# Mutating a nanobody against a DUF374 protein

The target is a DUF374 domain-containing protein from Anaerosporobacter, possibly just one domain of it.

Target sequence: MVGDKIAGYWHGDSYSSQLLMRHMGRRHNKVTVLVTADRRGDYIERMLASYHGNVLRAHDGFGMKEVYREIIEYAKNEEGTFATSLDGPLGPYHEPKKLVFFLAEKAKKEMVFLQFNYSHCISMKNRWDQYKIPLPFTKITIRVNDLGMITKKNLKEYKNLLQEF

Starting nanobody: QVQLVESGGGLVQAGGSLRLSCAASGATLSKLDMTWFRQAPGKEREFVAAVSPSGALTTYLPSVKGRFTISRDNAKNTVYLQMSSLKPEDTAVYYCGGQGRGPSRRSEDYEYWGQGTQVTVSS

Modelled complex:
Amino acid sequence: MVGDKIAGYWHGDSYSSQLLMRHMGRRHNKVTVLVTADRRGDYIERMLASYHGNVLRAHDGFGMKEVYREIIEYAKNEEGTFATSLDGPLGPYHEPKKLVFFLAEKAKKEMVFLQFNYSHCISMKNRWDQYKIPLPFTKITIRVNDLGMITKKNLKEYKNLLQEF
Amino acid sequence: QVQLVESGGGLVQAGGSLRLSCAASGATLSKLDMTWFRQAPGKEREFVAAVSPSGALTTYLPSVKGRFTISRDNAKNTVYLQMSSLKPEDTAVYYCGGQGRGPSRRSEDYEYWGQGTQVTVSS
Repeated sequence: MVGDKIAGYWHGDSYSSQLLMRHMGRRHNKVTVLVTADRRGDYIERMLASYHGNVLRAHDGFGMKEVYREIIEYAKNEEGTFATSLDGPLGPYHEPKKLVFFLAEKAKKEMVFLQFNYSHCISMKNRWDQYKIPLPFTKITIRVNDLGMITKKNLKEYKNLLQEF
Repeated sequence: QVQLVESGGGLVQAGGSLRLSCAASGATLSKLDMTWFRQAPGKEREFVAAVSPSGALTTYLPSVKGRFTISRDNAKNTVYLQMSSLKPEDTAVYYCGGQGRGPSRRSEDYEYWGQGTQVTVSS
């Protein structure tokens, strides 16, 4: 995975995304993962604790414009991959949020979509994100789909960028 | 001529608590990412925690997550590190640092540094 990208993934693939980010961090690639201040964020941070990547927590109690401005400034100025879920923190399932595309547009960085396929996994179907836990000896295939530069034009119809996946 | 001055260090027994303060003069902290690093004898400086200018974004060294809390009071031009459940391995000189480009875990990314405050945790 080439540095200086904005990477989006489905929230239900967060477990495998964390394994990928740990793998990249162990190879000294700069990786930042944006997580929320809820209990899911605490769990994600604990799972990522042993690698050199950065976990950036966004806390409640601040204005949305203020938080977005600071996230945008971080994404503009930090080298490496900045990763966050497309449909999180609360879904709905596989309905992408504009935030990640907006970050890519403002940071002037290319965006990739991380697509995960599993030979064997448990899918927690009663969760909004249908969270996937890979089974032992599973083959996890990760396709890095290049979405290119996000412009003001294609941001208007950002969901079209994901239609083929 | 930004000056950062740490205070609040001292000797404490394991399991105890301390609150470190970092007061700034010569600059307004509200525009800076602020950090705490620590350095034990014979070791390199180690990242502890960082906070964004508004206080909305934080990141921590994993071994201190849940025990330490970084915060800021921009009206008082001061950053804090609340330390609890202290362990002997937390013994170090704690340094406050500042920059303007987002929270970073690398010491070389911070432009301003204080002189440090000693924290000693005894068994």

The target's site includes a strand (N54 to A58), the following loop and a helix carrying E70, Y74 and N77. Numbering is sequential along each chain, not an antibody scheme. All structures and binding effects here are computed, not measured.

Every mutation is in the binder. Each mutant is built on and compared with the reference, the best design so far.

## L57M

In CDR2, L57 nestles against target L56, A58, E70 and I71. For binding, is L57M an upgrade or a downgrade?

Prediction: A large downgrade. No reliable pose emerges. Methionine's longer, unbranched chain may fit this hydrophobic patch poorly.

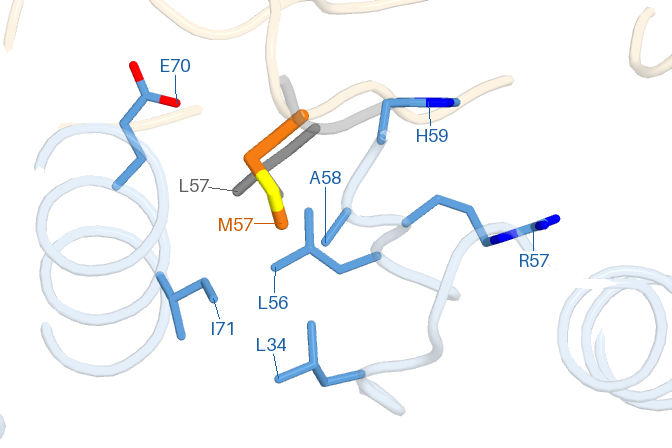
L57M with target L56, A58, E70 and I71; close-ups show old side chains gray, new ones orange and target residues blue. Throughout, dashed lines are the polar contacts of just the one model drawn; the description keeps to bonds found in a majority of the models.

## S52D

S52, in CDR2, hydrogen-bonds to target E70. Is S52D a stronger or weaker binder than the reference?

Prediction: Much weaker. Its placement is uncertain. Aspartate probably trades a hydrogen-bond donor for repulsion from the glutamate.

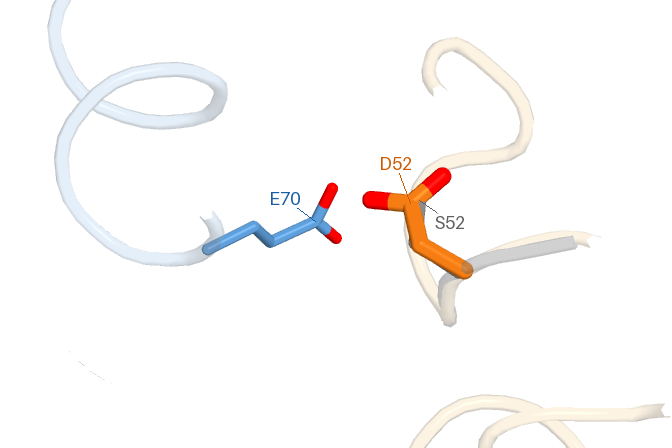
S52D laid onto the earlier pose, with target E70.

## R106D

CDR3's R106 lies near target K30, another positive charge. Does R106D bind less or more avidly?

Prediction: About equally avidly. D106 finds no lasting partner, suggesting that the repulsion costs little.

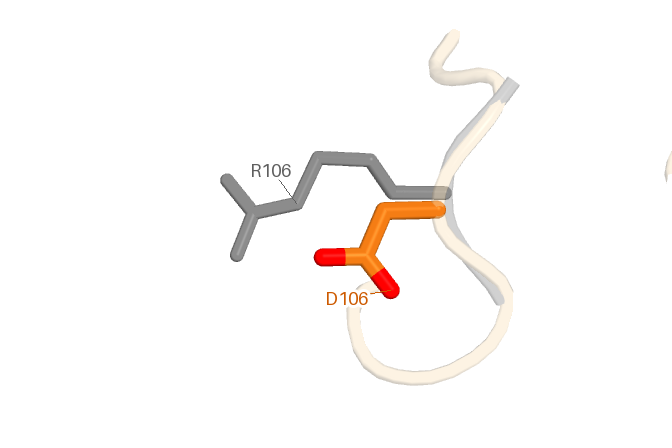
R106D in the new pose, with no target residue close enough to draw.

## L57V

Valine shortens the leucine lying against target L56, A58, E70 and I71. Is L57V an upgrade for binding?

Prediction: No, a sideways move. The nanobody sits differently, with V57 against target E73, so this does not show that valine suits leucine's patch.

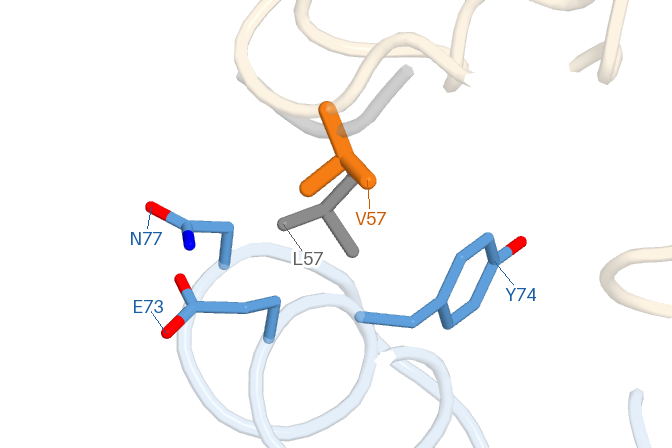
L57V in the new pose, with target E73, Y74 and N77.

## S52H+S54H

Both CDR2 serines hydrogen-bond to target E70, and S54 also touches target E66. Is this mutant affinity-enhancing, affinity-reducing or neutral?

Prediction: Strongly affinity-reducing. No dependable complex appears. The rings may crowd E70, though their effects cannot be separated.

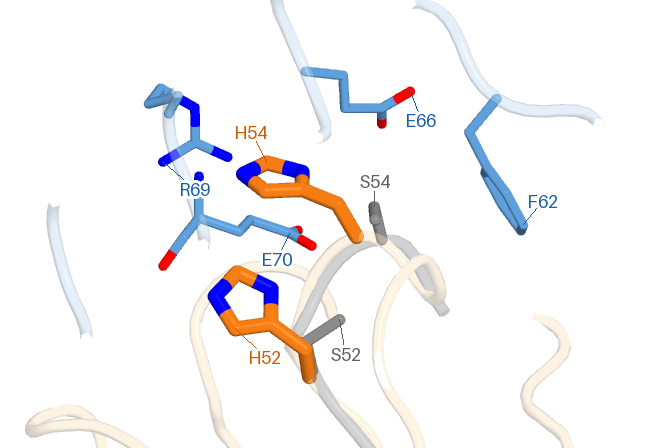
S52H+S54H laid onto the earlier pose, with target F62, E66, R69 and E70.

## L29A+T58I

CDR1's L29 has no persistent target contact. CDR2's T58 pairs its backbone with target R57, and touches and hydrogen-bonds to target H59. Does the pair help, hurt or do neither?

Prediction: It hurts. The binding mode is unresolved. Losing threonine's hydroxyl is a plausible cause, but L29A could also unsettle the nanobody.

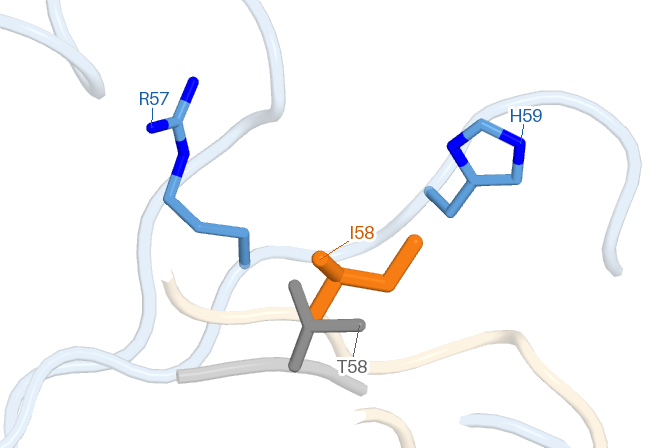
T58I with target R57 and H59.

## G55K+T59S

In CDR2, G55 grazes target H59 and F62, while T59 hydrogen-bonds to the backbone of target V55. Is this mutant an upgrade or a downgrade?

Prediction: A large downgrade. It has no convincing pose. Lysine may strain a glycine turn, and serine lacks threonine's methyl; either could matter.

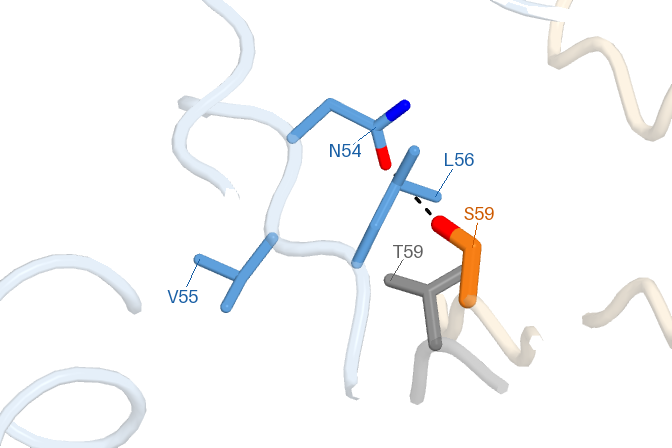
T59S with target N54, V55 and L56.

## S54V+R106N

S54 touches target E66 and hydrogen-bonds to target E70 through side chain and backbone; R106 is near target K30. Is the mutant stronger or weaker?

Prediction: Weaker. V54 rests against target F62 without the E70 bonds, and N106 has no regular partner. Since R106D is neutral, valine is the likelier cause, though it is not tested alone.

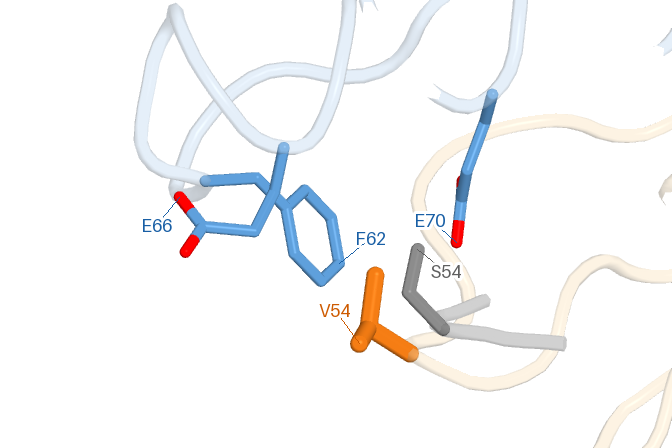
S54V with target F62, E66 and E70.

## G102K

CDR3's G102 only brushes target Y74. Does G102K bind less or more avidly?

Prediction: About equally avidly. K102 leans on target N77, and binder R106 is no longer near target K30. Such surface contact apparently adds little.

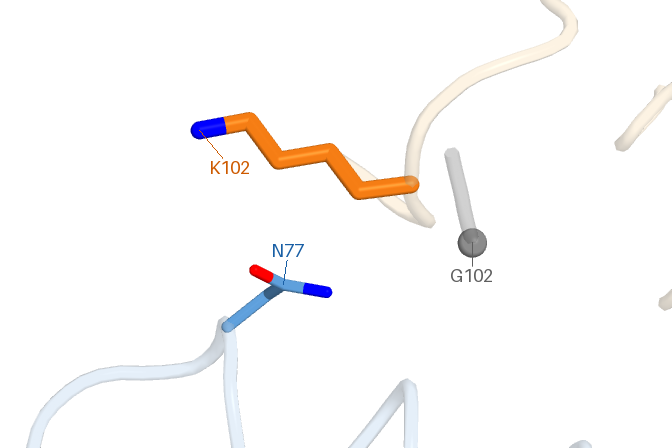
G102K in the new pose, with target N77.

## A56I+R105I

CDR2's A56 pairs its backbone with target H59 and touches target F62. CDR3's R105 lies against target N54 and hydrogen-bonds to it. Is this mutant an upgrade?

Prediction: No, a large downgrade. Its position cannot be pinned down. Crowding at 56 or lost polar contact at 105 could be responsible.

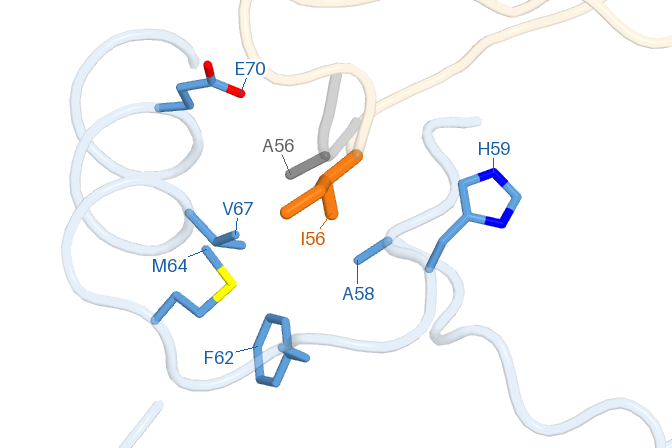
A56I with target A58, H59, F62, V67 and E70.

## P103I

CDR3's P103 sits against target L56 and Y74. Is P103I affinity-enhancing, affinity-reducing or neutral?

Prediction: Affinity-enhancing, and it becomes the reference. I103 keeps the Y74 contact, and the backbones of I103 and binder G102 now hydrogen-bond to target N77. Binder T58 loses its packing with target H59, and binder R106 leaves target K30. Replacing proline probably frees the backbone while isoleucine preserves hydrophobic contact.

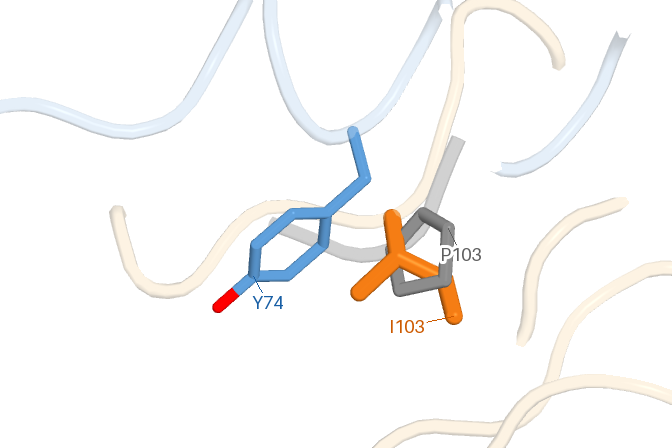
P103I in the new pose, with target Y74.

## T59S

In this reference, T59 hydrogen-bonds to target V55's backbone and touches target L56. Does T59S alone help, hurt or do neither?

Prediction: It hurts badly. S59 merely skims target N54 and V55. Threonine's methyl likely supplies packing and orients the hydroxyl. This mutation may also account for the G55K+T59S result.

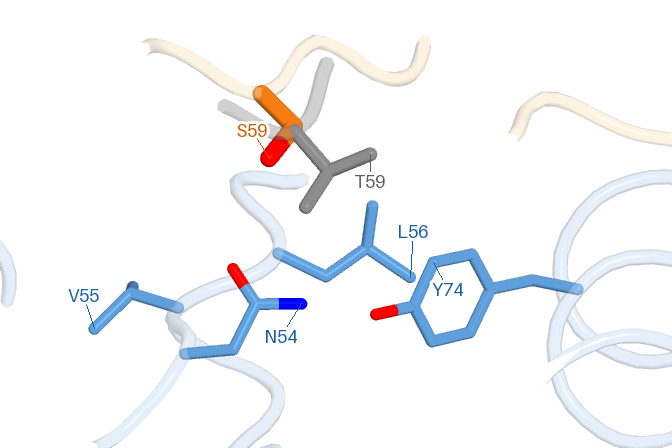
T59S with target N54, V55, L56 and Y74.

## I103H

I103 rests on target Y74, and its backbone bonds to target N77. Is I103H an upgrade or a downgrade?

Prediction: A large downgrade. H103 still meets Y74, but binder residues 102 and 103 lose their N77 bonds, and binder T59 loses target L56. A polar ring seems to seat the loop less well than isoleucine or proline.

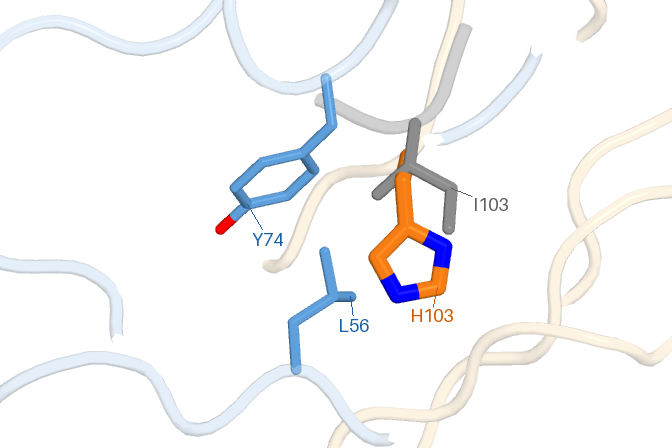
I103H with target L56 and Y74.

## T58A

T58 pairs its backbone with target R57 and hydrogen-bonds to target H59. Is T58A stronger or weaker?

Prediction: Much weaker. No trustworthy arrangement is found. Alanine, like isoleucine earlier, lacks a hydroxyl, suggesting that the H59 bond matters.

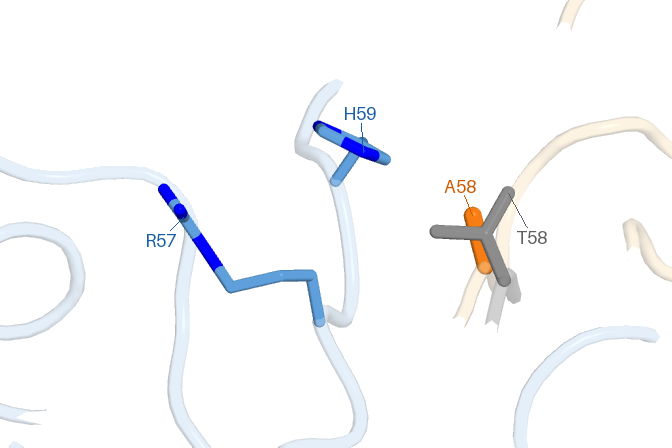
T58A with target R57 and H59.

## A56P

A56 touches target F62 and shares a backbone hydrogen bond with target H59. Does A56P bind less or more avidly?

Prediction: Far less avidly. The pose is left in doubt. Proline has no amide hydrogen and restricts the backbone, probably disrupting the pairing.

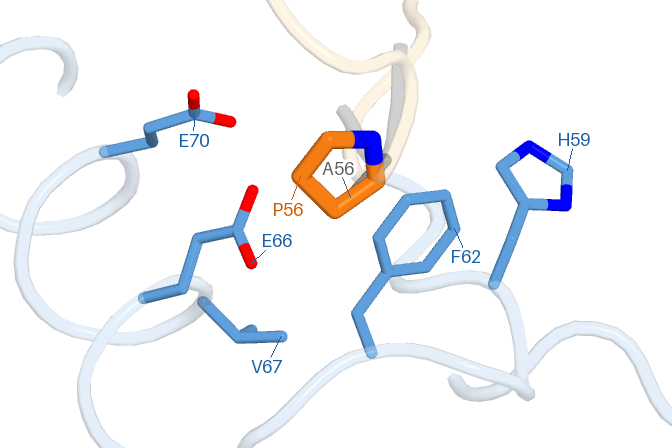
A56P with target H59, F62, E66, V67 and E70.

## Q99L+R105H

In CDR3, Q99 glances off target N77, while R105 hydrogen-bonds to target N54 and touches it and target E78. Is this mutant an upgrade?

Prediction: Yes, and both mutations enter the reference. L99 has no consistent target contact. H105 fits against target N54, Y74 and E78, giving up the N54 bond but hydrogen-bonding to Y74 and, through its backbone, E78. Binder T58 regains its packing with target H59. The contacts point to histidine, but neither mutation is tested alone.

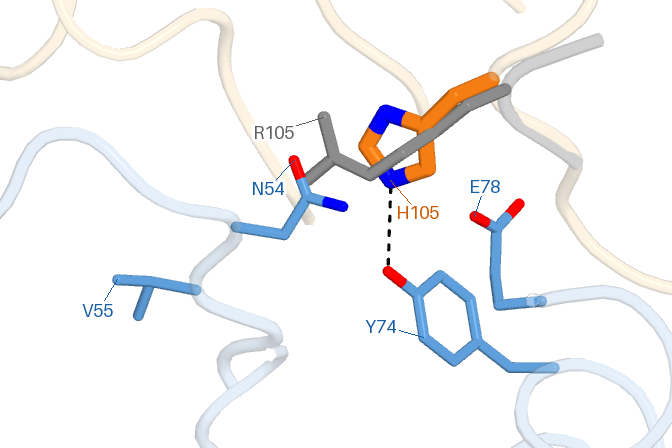
R105H with target N54, V55, Y74 and E78.

## D33S

CDR1's D33 makes no sustained contact with the target. Is D33S affinity-enhancing, affinity-reducing or neutral?

Prediction: Affinity-enhancing, so it becomes the reference. S33 has no steady partner either. Elsewhere, binder K65 gains packing and a salt bridge with target E45, and binder R101 loses a backbone bond to target N77. Removing a negative charge may suit this glutamate-rich site, but the contacts give no direct explanation.

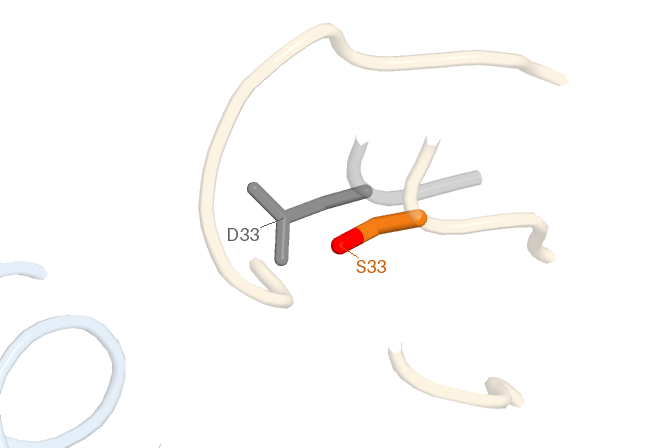
D33S, with no target residue close enough to draw.

## The final design

The best design carries D33S+Q99L+P103I+R105H. It is predicted to bind far better than the starting nanobody, with a confidently modelled interface.

Final sequence: QVQLVESGGGLVQAGGSLRLSCAASGATLSKLSMTWFRQAPGKEREFVAAVSPSGALTTYLPSVKGRFTISRDNAKNTVYLQMSSLKPEDTAVYYCGGLGRGISHRSEDYEYWGQGTQVTVSS

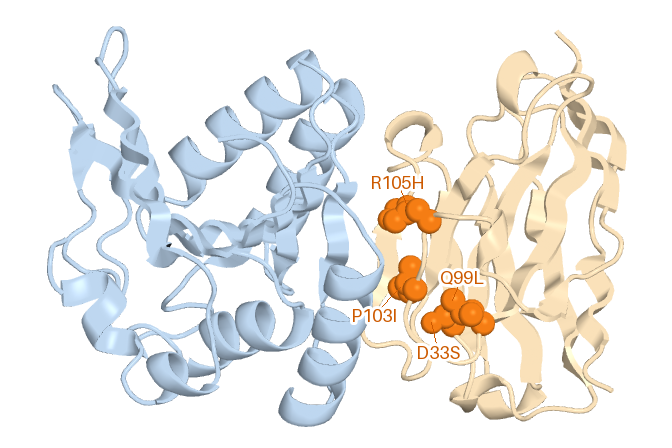
The final complex, target pale blue and binder pale orange, with side chains that differ from the start as orange spheres.

## What this target wants

The predictions favor keeping CDR2 paired with the target's strand and loop. Small hydroxyl side chains at binder 52 and 54 serve target E70, alanine at 56 fits beside target F62, and leucine at 57 covers target L56, A58 and I71. Threonines at 58 and 59 bond to target H59 and V55.

In CDR3, they favor isoleucine at 103 against target Y74, with the loop's backbone bonding to target N77. Histidine at 105, tested only alongside Q99L, lies among target N54, Y74 and E78. Serine is preferred to aspartate at binder 33, and binder K65 and R106 end up in salt bridges with target E45 and E78.

They disfavor negative charge at binder 52, proline at 56, methionine at 57, smaller side chains at 58 or 59, and histidine at 103. Extra bulk at 52, 54 and 56 also looks risky, though that evidence comes only from double mutants.